The target was a DUF4160 domain-containing protein from Hyphomicrobiales.

Target sequence: MPTVLRWGPYRAFFYSNESGEPAHVHVRAGNSEAKFWLHDLSIAVNAGFSAHEIDAILRHLRSHRELLEGKWHEHFGN

Starting minibinder: DRLERELERLAREIARVARSKGRDAAYSYDRGKPPAFRINIDGRDYIFVLSDSSDASRRSEIRIARRLLERLRSQ

Predicted starting complex, target first:
């Protein structure tokens, strides 16, 4: 599963078996994981991040949305 | 939906196991748009939003829920 971005304790990545879905990204740090749809950066899963951490993650993802969408297309052709 | 039912079972089990470990935990079904399975453990929410998604996406969400459950069981 390729890492797309790294910052601080966070790692953003795609799972390889999710082709054909709307573009999304997973973010992990330690034992916590979240999933976000790239189209509108709405949350699909929050498993262990606080609200403050989600806000910080979203700020970083917003700064890199075009990169993330481009890498999704490159990886899945979608 | 079989995968959605499995995710709900996991969410309920997460709350049950957390309670068995002495945590203040509850499962609820959030009826919003989209709906969600919500687990609160000691004031912190764990949320699985039931947006329209493929089986592969649902399986990845199930995988996340299973990791949370395994971590709780090991505490």
């Amino acid at each position: 599963m390729p890492t797309v971005l790294r910052w601080g304790p966070y790692r953003a990545f795609f799972y390889s078996n999710e082709s054909g879905e709307p573009a999304h990204v997973h973010v992990r740090a330690g034992n916590s994981e979240a999933k976000f749809w790239l189209h509108d950066l709405s949350i699909a899963v929050n498993a262990g991040f606080s609200a403050h951490e989600i806000d910080a993650i979203l700020r970083h993802l917003r700064s890199h949305r075009e990169l993330l969408e481009g890498k999704w297309h490159e990886h899945f052709g979608n | 939906d079989r995968l959605e039912r499995e995710l709900e079972r996991l969410a309920r089990e997460i709350a049950r196991v957390a309670r068995s470990k002495g945590r203040d935990a509850a499962y609820s079904y959030d009826r919003g748009k989209p709906p969600a399975f919500r687990i609160n453990i000691d004031g912190r929410d764990y949320i699985f939003v039931l947006s329209d998604s493929s089986d592969a996406s649902r399986r990845s969400e199930i995988r996340i829920a299973r990791r949370l459950l395994e971590r709780l069981r090991s505490q």

All structures and binding outcomes here came from computational predictions, not from measurements.

Following S51E, the binder was predicted to bind less tightly than the starting design, which served as the first reference. Ser51 sat in a binder loop and hydrogen-bonded to target Trp37. Glutamate found no stable partner, and the damage spread: binder Ser53 came off Trp37, while Ser54 and Ser57 lost hydrogen bonds to target Glu21.

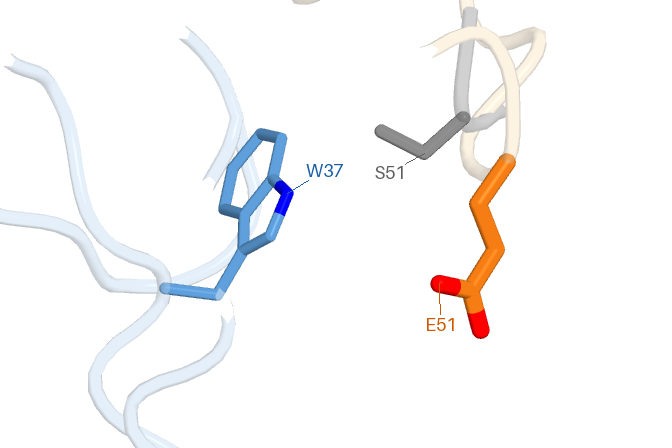
S51E beside target Trp37, with the old side chain in gray, the new one in orange and target residues in blue. Only one of the repeated predictions is pictured each time, with dashes for its possible hydrogen bonds; only those that persist from model to model count as bonds in the text.

Variant I64V behaved in the model about like the reference and was not kept. Ile64, on binder helix 2, rested against target Glu33 and Val45, whereas the shorter valine only grazed target Lys35 and Val45. The binder shifted, losing the hydrogen bond from its Arg44 to target Gly48 but gaining others, including a backbone bond from its Asp45 to Gly48. The gains and losses may have cancelled.

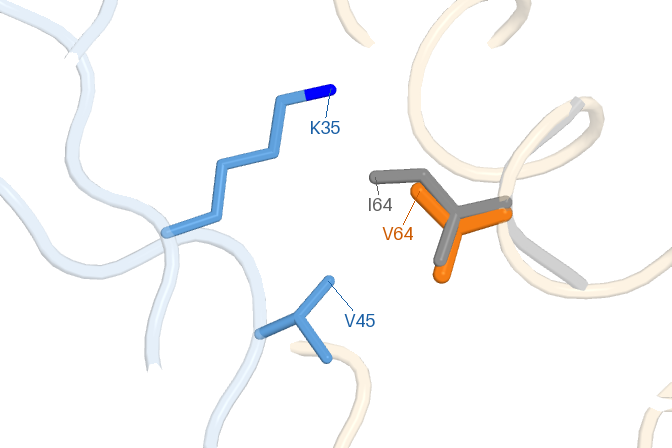
I64V with target Lys35 and Val45, the old binder superimposed on the new pose.

Once F48L was made, the binder was expected to grip the target far more loosely than the reference did. Phe48, on binder strand 3, lay against target Val45, between binder residues that paired with the target backbone. With leucine, the binder could not be placed reliably, which suggested that the ring helped support this pairing.

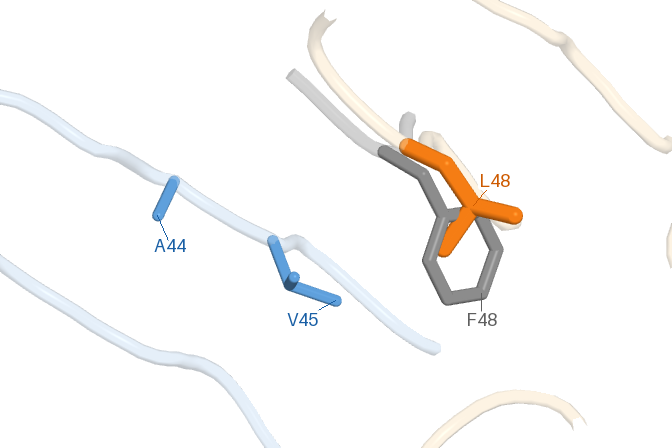
F48L with target Ala44 and Val45.

F48M was worth a look, because it sharply impaired predicted binding. Methionine is hydrophobic and flexible, yet putting it in place of the ring next to target Val45 also left the docking uncertain. Greasiness alone was apparently not enough, and the bulk or flat shape of phenylalanine probably mattered.

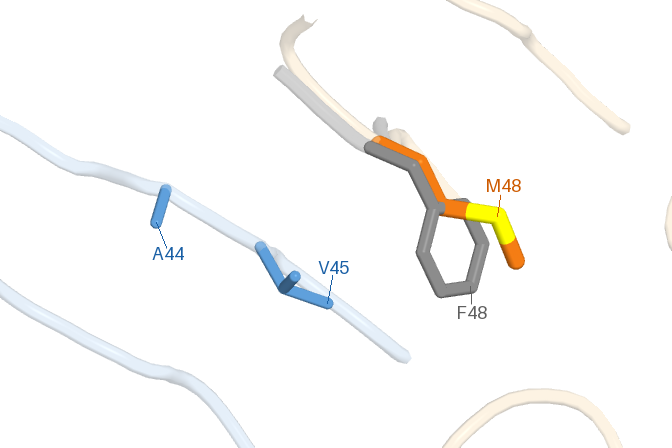
F48M beside target Ala44 and Val45.

In the modelled complex, R67W was an affinity-reducing mutation. Arg67, on binder helix 2, had formed a salt bridge with target Glu33 and a hydrogen bond with target Tyr15, although it also sat near the positive charge of target Arg28. Tryptophan gave no dependable binding arrangement, so any relief from that repulsion seemed not to repay the loss of arginine.

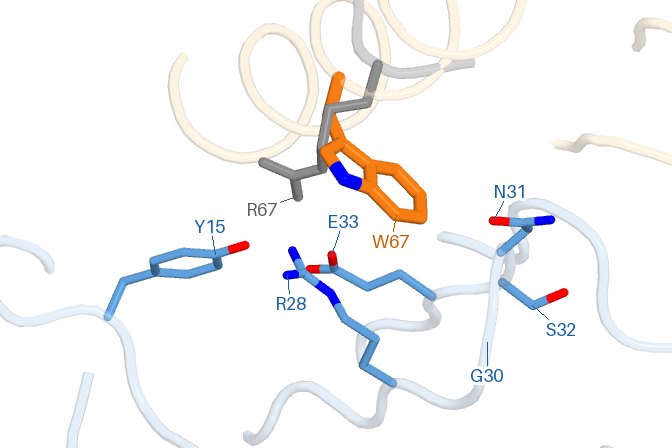
R67W among target residues including Tyr15, Arg28 and Glu33.

Once R44W was in the sequence, computed affinity was much lower. Arg44, on binder strand 3, had lain against target Gly48 and hydrogen-bonded to its backbone. The tryptophan design had no trustworthy placement to inspect, but a rigid indole would plausibly struggle to follow the path of a long, flexible side chain.

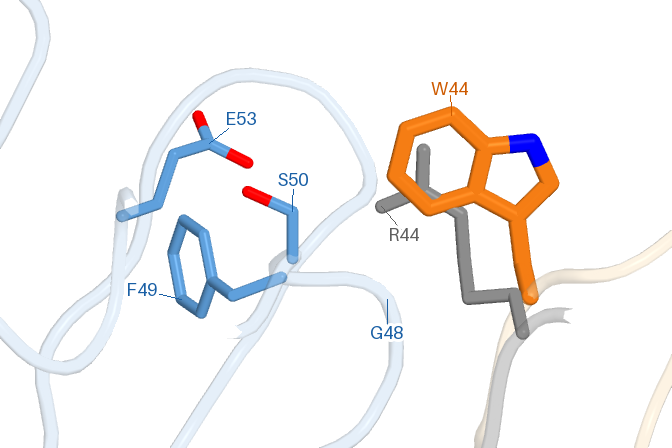
R44W with target Gly48, Phe49, Ser50 and Glu53.

Following R44Y, the binder was predicted to bind far less tightly. Tyrosine can donate a hydrogen bond, as arginine did to target Gly48, but the complex again could not be modelled with confidence. A donor on an aromatic ring was apparently no substitute.

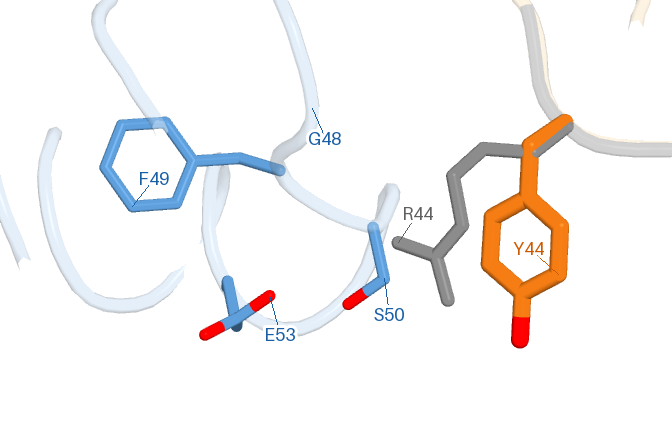
R44Y beside target Gly48, Phe49, Ser50 and Glu53.

Variant R44H behaved as a compromised binder in the prediction. Histidine kept no lasting contact with Gly48 or any other target residue. Contacts also changed farther away: binder Ser51 and Ser53 left target Trp37 as Ser57 settled against it. The smaller ring cost less than the larger ones, but still did not do arginine's job.

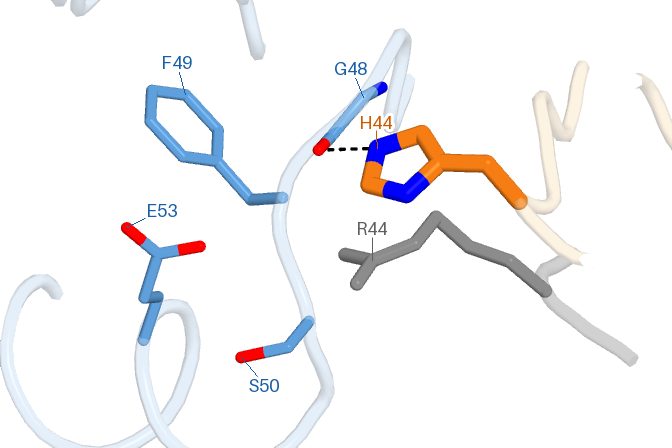
R44H with target Gly48, Phe49, Ser50 and Glu53.

Once R44K was made, the modelled grip was about as tight as that of the reference. Lysine lost the hydrogen bond to target Gly48 but still lay against it, and binder Arg63 gained a salt bridge with target Glu18. Taken together, the mutations at position 44 suggested that a long, flexible, positive side chain mattered more than that particular hydrogen bond. The reference kept Arg44.

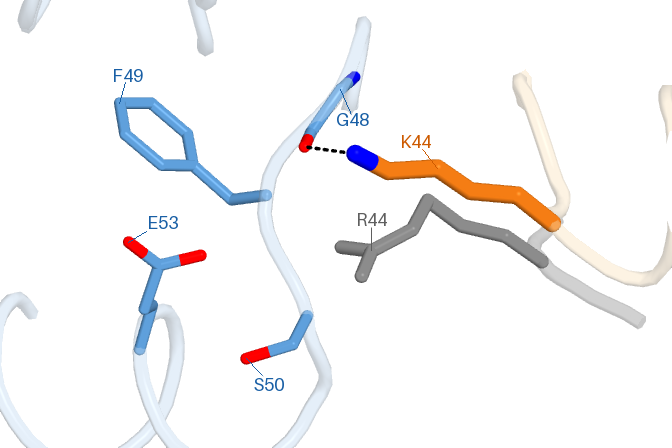
R44K alongside target Gly48, Phe49, Ser50 and Glu53.

R67Y deserved a look, because it impaired computed binding. Tyrosine only brushed target Arg28 and replaced neither the salt bridge to target Glu33 nor the hydrogen bond to target Tyr15. Binder Ser51 and Ser53 also lost target Trp37, although some new contacts formed nearby. Both aromatic replacements thus pointed to a preference for arginine's charge and reach in this version of the binder.

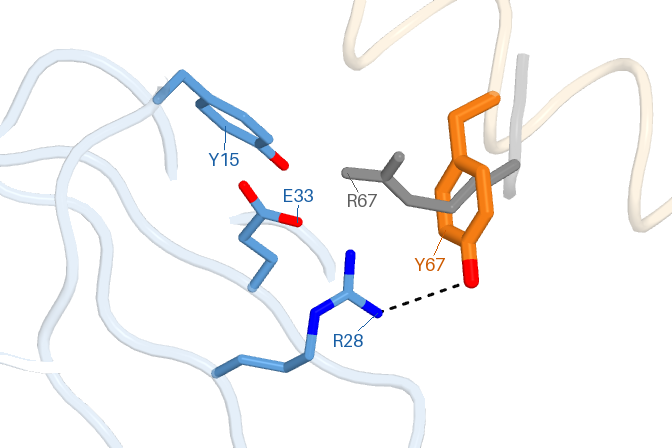
R67Y with target Tyr15, Arg28 and Glu33.

For the binder in complex with the target, S51V was predicted to reduce affinity. Valine has no hydroxyl to bond with target Trp37, and it made no persistent contact of its own. Binder Ser53 lost Trp37 too, and Ser57 lost its hydrogen bonds to target Glu21. Since a charged and a hydrophobic replacement did similar harm, this loop probably needed a small polar residue.

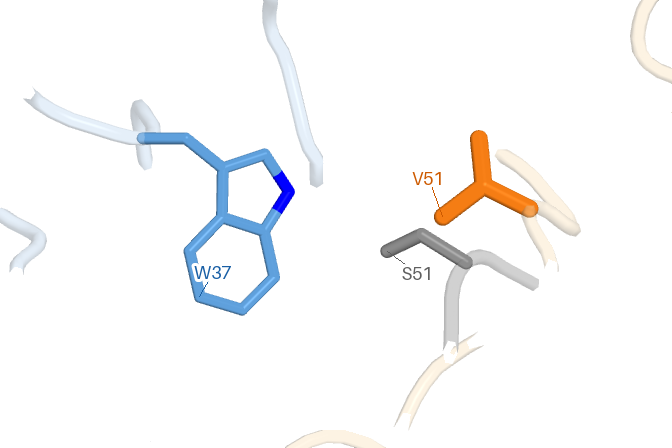
S51V beside target Trp37.

Once S60Y was in the sequence, predicted affinity was higher, and this design became the reference. Ser60, on binder helix 2, had touched target Tyr15 and hydrogen-bonded to target Glu18. Tyrosine reached much farther across the target, nestling against Tyr15, His26, Glu33, Lys35 and Val45 and hydrogen-bonding to His26 and Glu33. It seemed to fill a partly polar hollow that suited a ring tipped with a hydroxyl. Binder Asp45 also gained a backbone hydrogen bond with target Gly48. The gains apparently outweighed the losses, which included the bond from binder Ser51 to target Trp37 and the salt bridge from binder Glu61 to target Lys35.

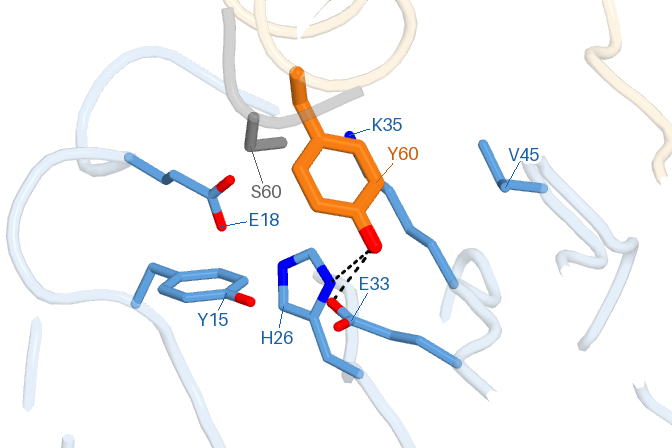
S60Y with target Tyr15, Glu18, His26, Glu33, Lys35 and Val45.

Following R71S, the binder was expected to bind less tightly than the new reference. Arg71, on binder helix 2, leaned on target Asn31, while serine held no steady contact, presumably because it was too short. Binder Ser57 also lost its hydrogen bond to target Lys35, though it gained contact with target Trp37.

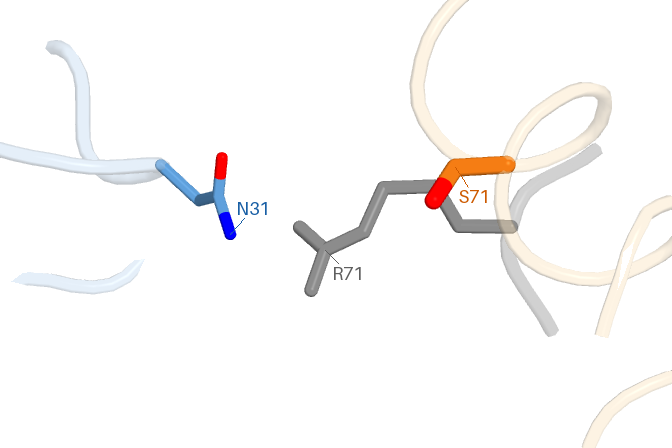
R71S with target Asn31.

Variant S54N behaved as a severely compromised binder in the model. In this reference, binder loop residue Ser54 only skimmed target Glu21, and asparagine made similarly faint contact with target Gly20 and Glu21. The contacts did not explain so large a drop.

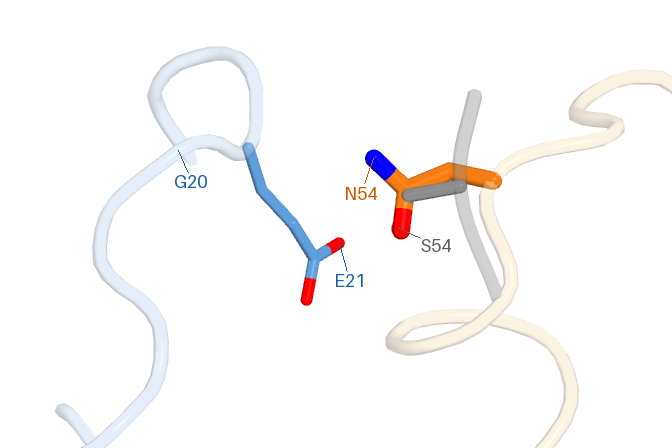
S54N beside target Gly20 and Glu21.

Once I47T was made, the binder was predicted to grip more tightly, and the mutation joined S60Y in the reference. Ile47, on binder strand 3, had both pressed against target Asn46 and paired with its backbone. Threonine kept the backbone hydrogen bond and gave up the packing, while binder Asp45 gained a hydrogen bond to Asn46. Threonine is beta-branched like isoleucine and suits a strand, so it may have preserved the pairing while giving Asn46 a smaller, more polar neighbor.

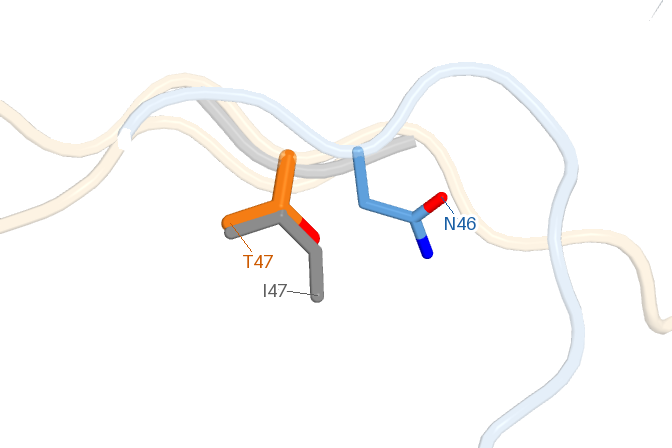
I47T with target Asn46.

V49F was worth a look, because it left predicted binding about where it was. On binder strand 3, valine and phenylalanine both lay against target Ile43 and Ala44 and paired with the backbone of Ala44. The larger side chain found no new partner, so the extra bulk seemed merely tolerated. Val49 stayed.

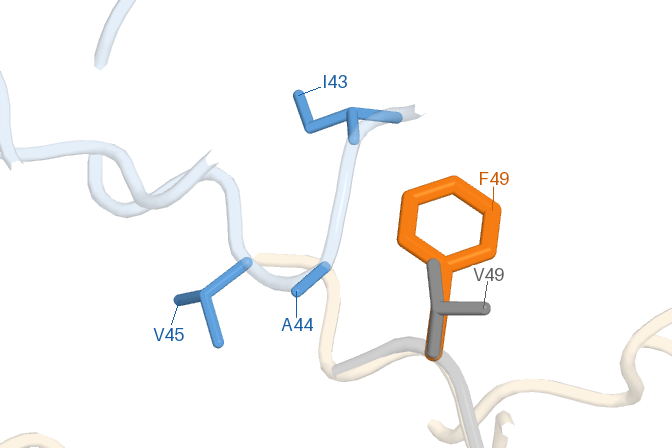
V49F with target Ile43, Ala44 and Val45.

In the computed complex, R71F was a strongly affinity-reducing mutation. Phenylalanine lost arginine's contact with target Asn31, although binder Ser54 gained a hydrogen bond to target Glu21. With both a small polar residue and a large hydrophobic one faring worse, the position seemed to want length and polarity together. The contacts did not show why phenylalanine cost so much more.

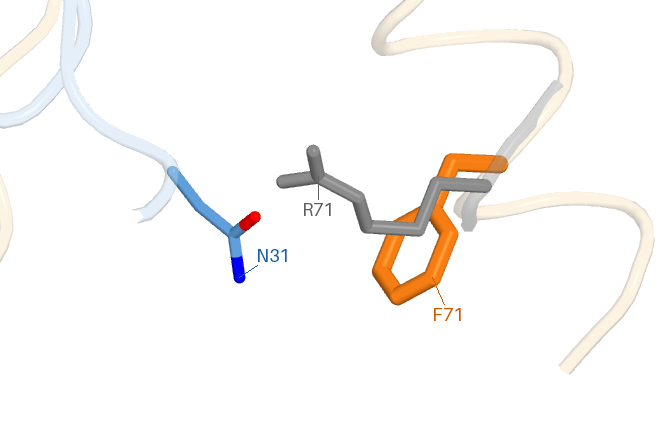
R71F beside target Asn31.

Once Y46F was in the sequence, modelled affinity was essentially unchanged. Either ring, on binder strand 3, rested against target Ala47 and Gly48, which suggested that the hydroxyl contributed little. The reference kept Tyr46.

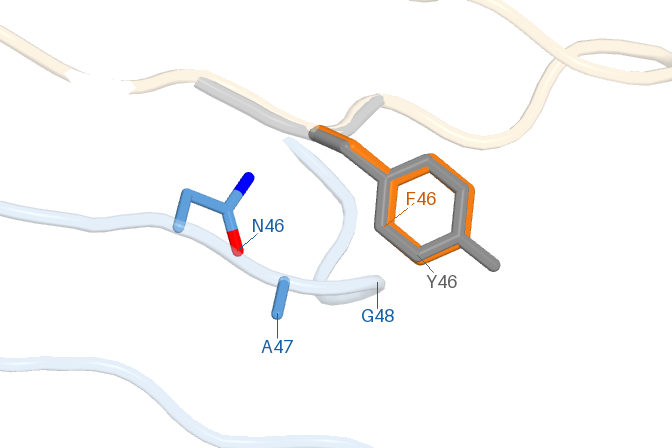
Y46F with target Asn46, Ala47 and Gly48.

The best design overall was S60Y/I47T, which had a confidently modelled interface and was predicted to bind far better than the start.

Final sequence: DRLERELERLAREIARVARSKGRDAAYSYDRGKPPAFRINIDGRDYTFVLSDSSDASRRYEIRIARRLLERLRSQ

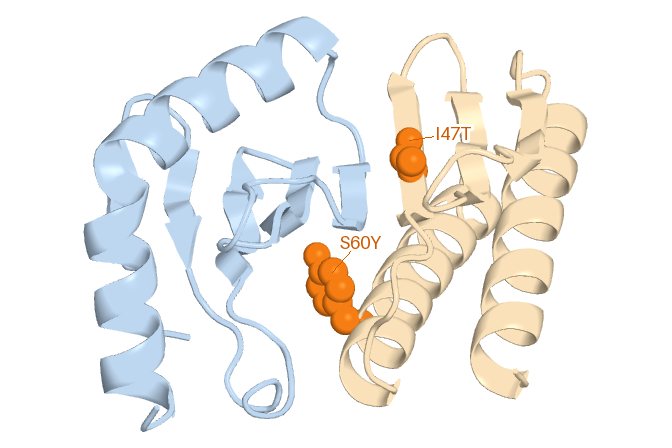
The whole final complex, with the target in pale blue, the binder in pale orange and the S60Y/I47T side chains as orange spheres.

For this target, the predictions favored a binder that paired a strand with the target backbone at Ala44, Asn46 and Gly48. On that binder strand, they preferred a long, positive residue at 44 (arginine or lysine), threonine over isoleucine at 47, and phenylalanine at 48, with Asp45 hydrogen-bonding to target Asn46. Position 46 accepted tyrosine or phenylalanine, and position 49 valine or phenylalanine.

On binder helix 2, they favored tyrosine at 60, combining broad packing with hydrogen bonds to target His26 and Glu33, and arginine at 71 to reach target Asn31. Position 64 tolerated valine. Arginine beat aromatics at 67 in the starting binder, though it was not among the final design's steady contacts. Serines did best at binder loop positions 51 and 54, and in the final complex Ser51 again bonded to target Trp37, while binder Ser57 held target Glu21 and Lys35. The predictions argued against rings at binder positions 44, 67 and 71, serine at 71, leucine or methionine at 48, and larger residues at 51 or 54.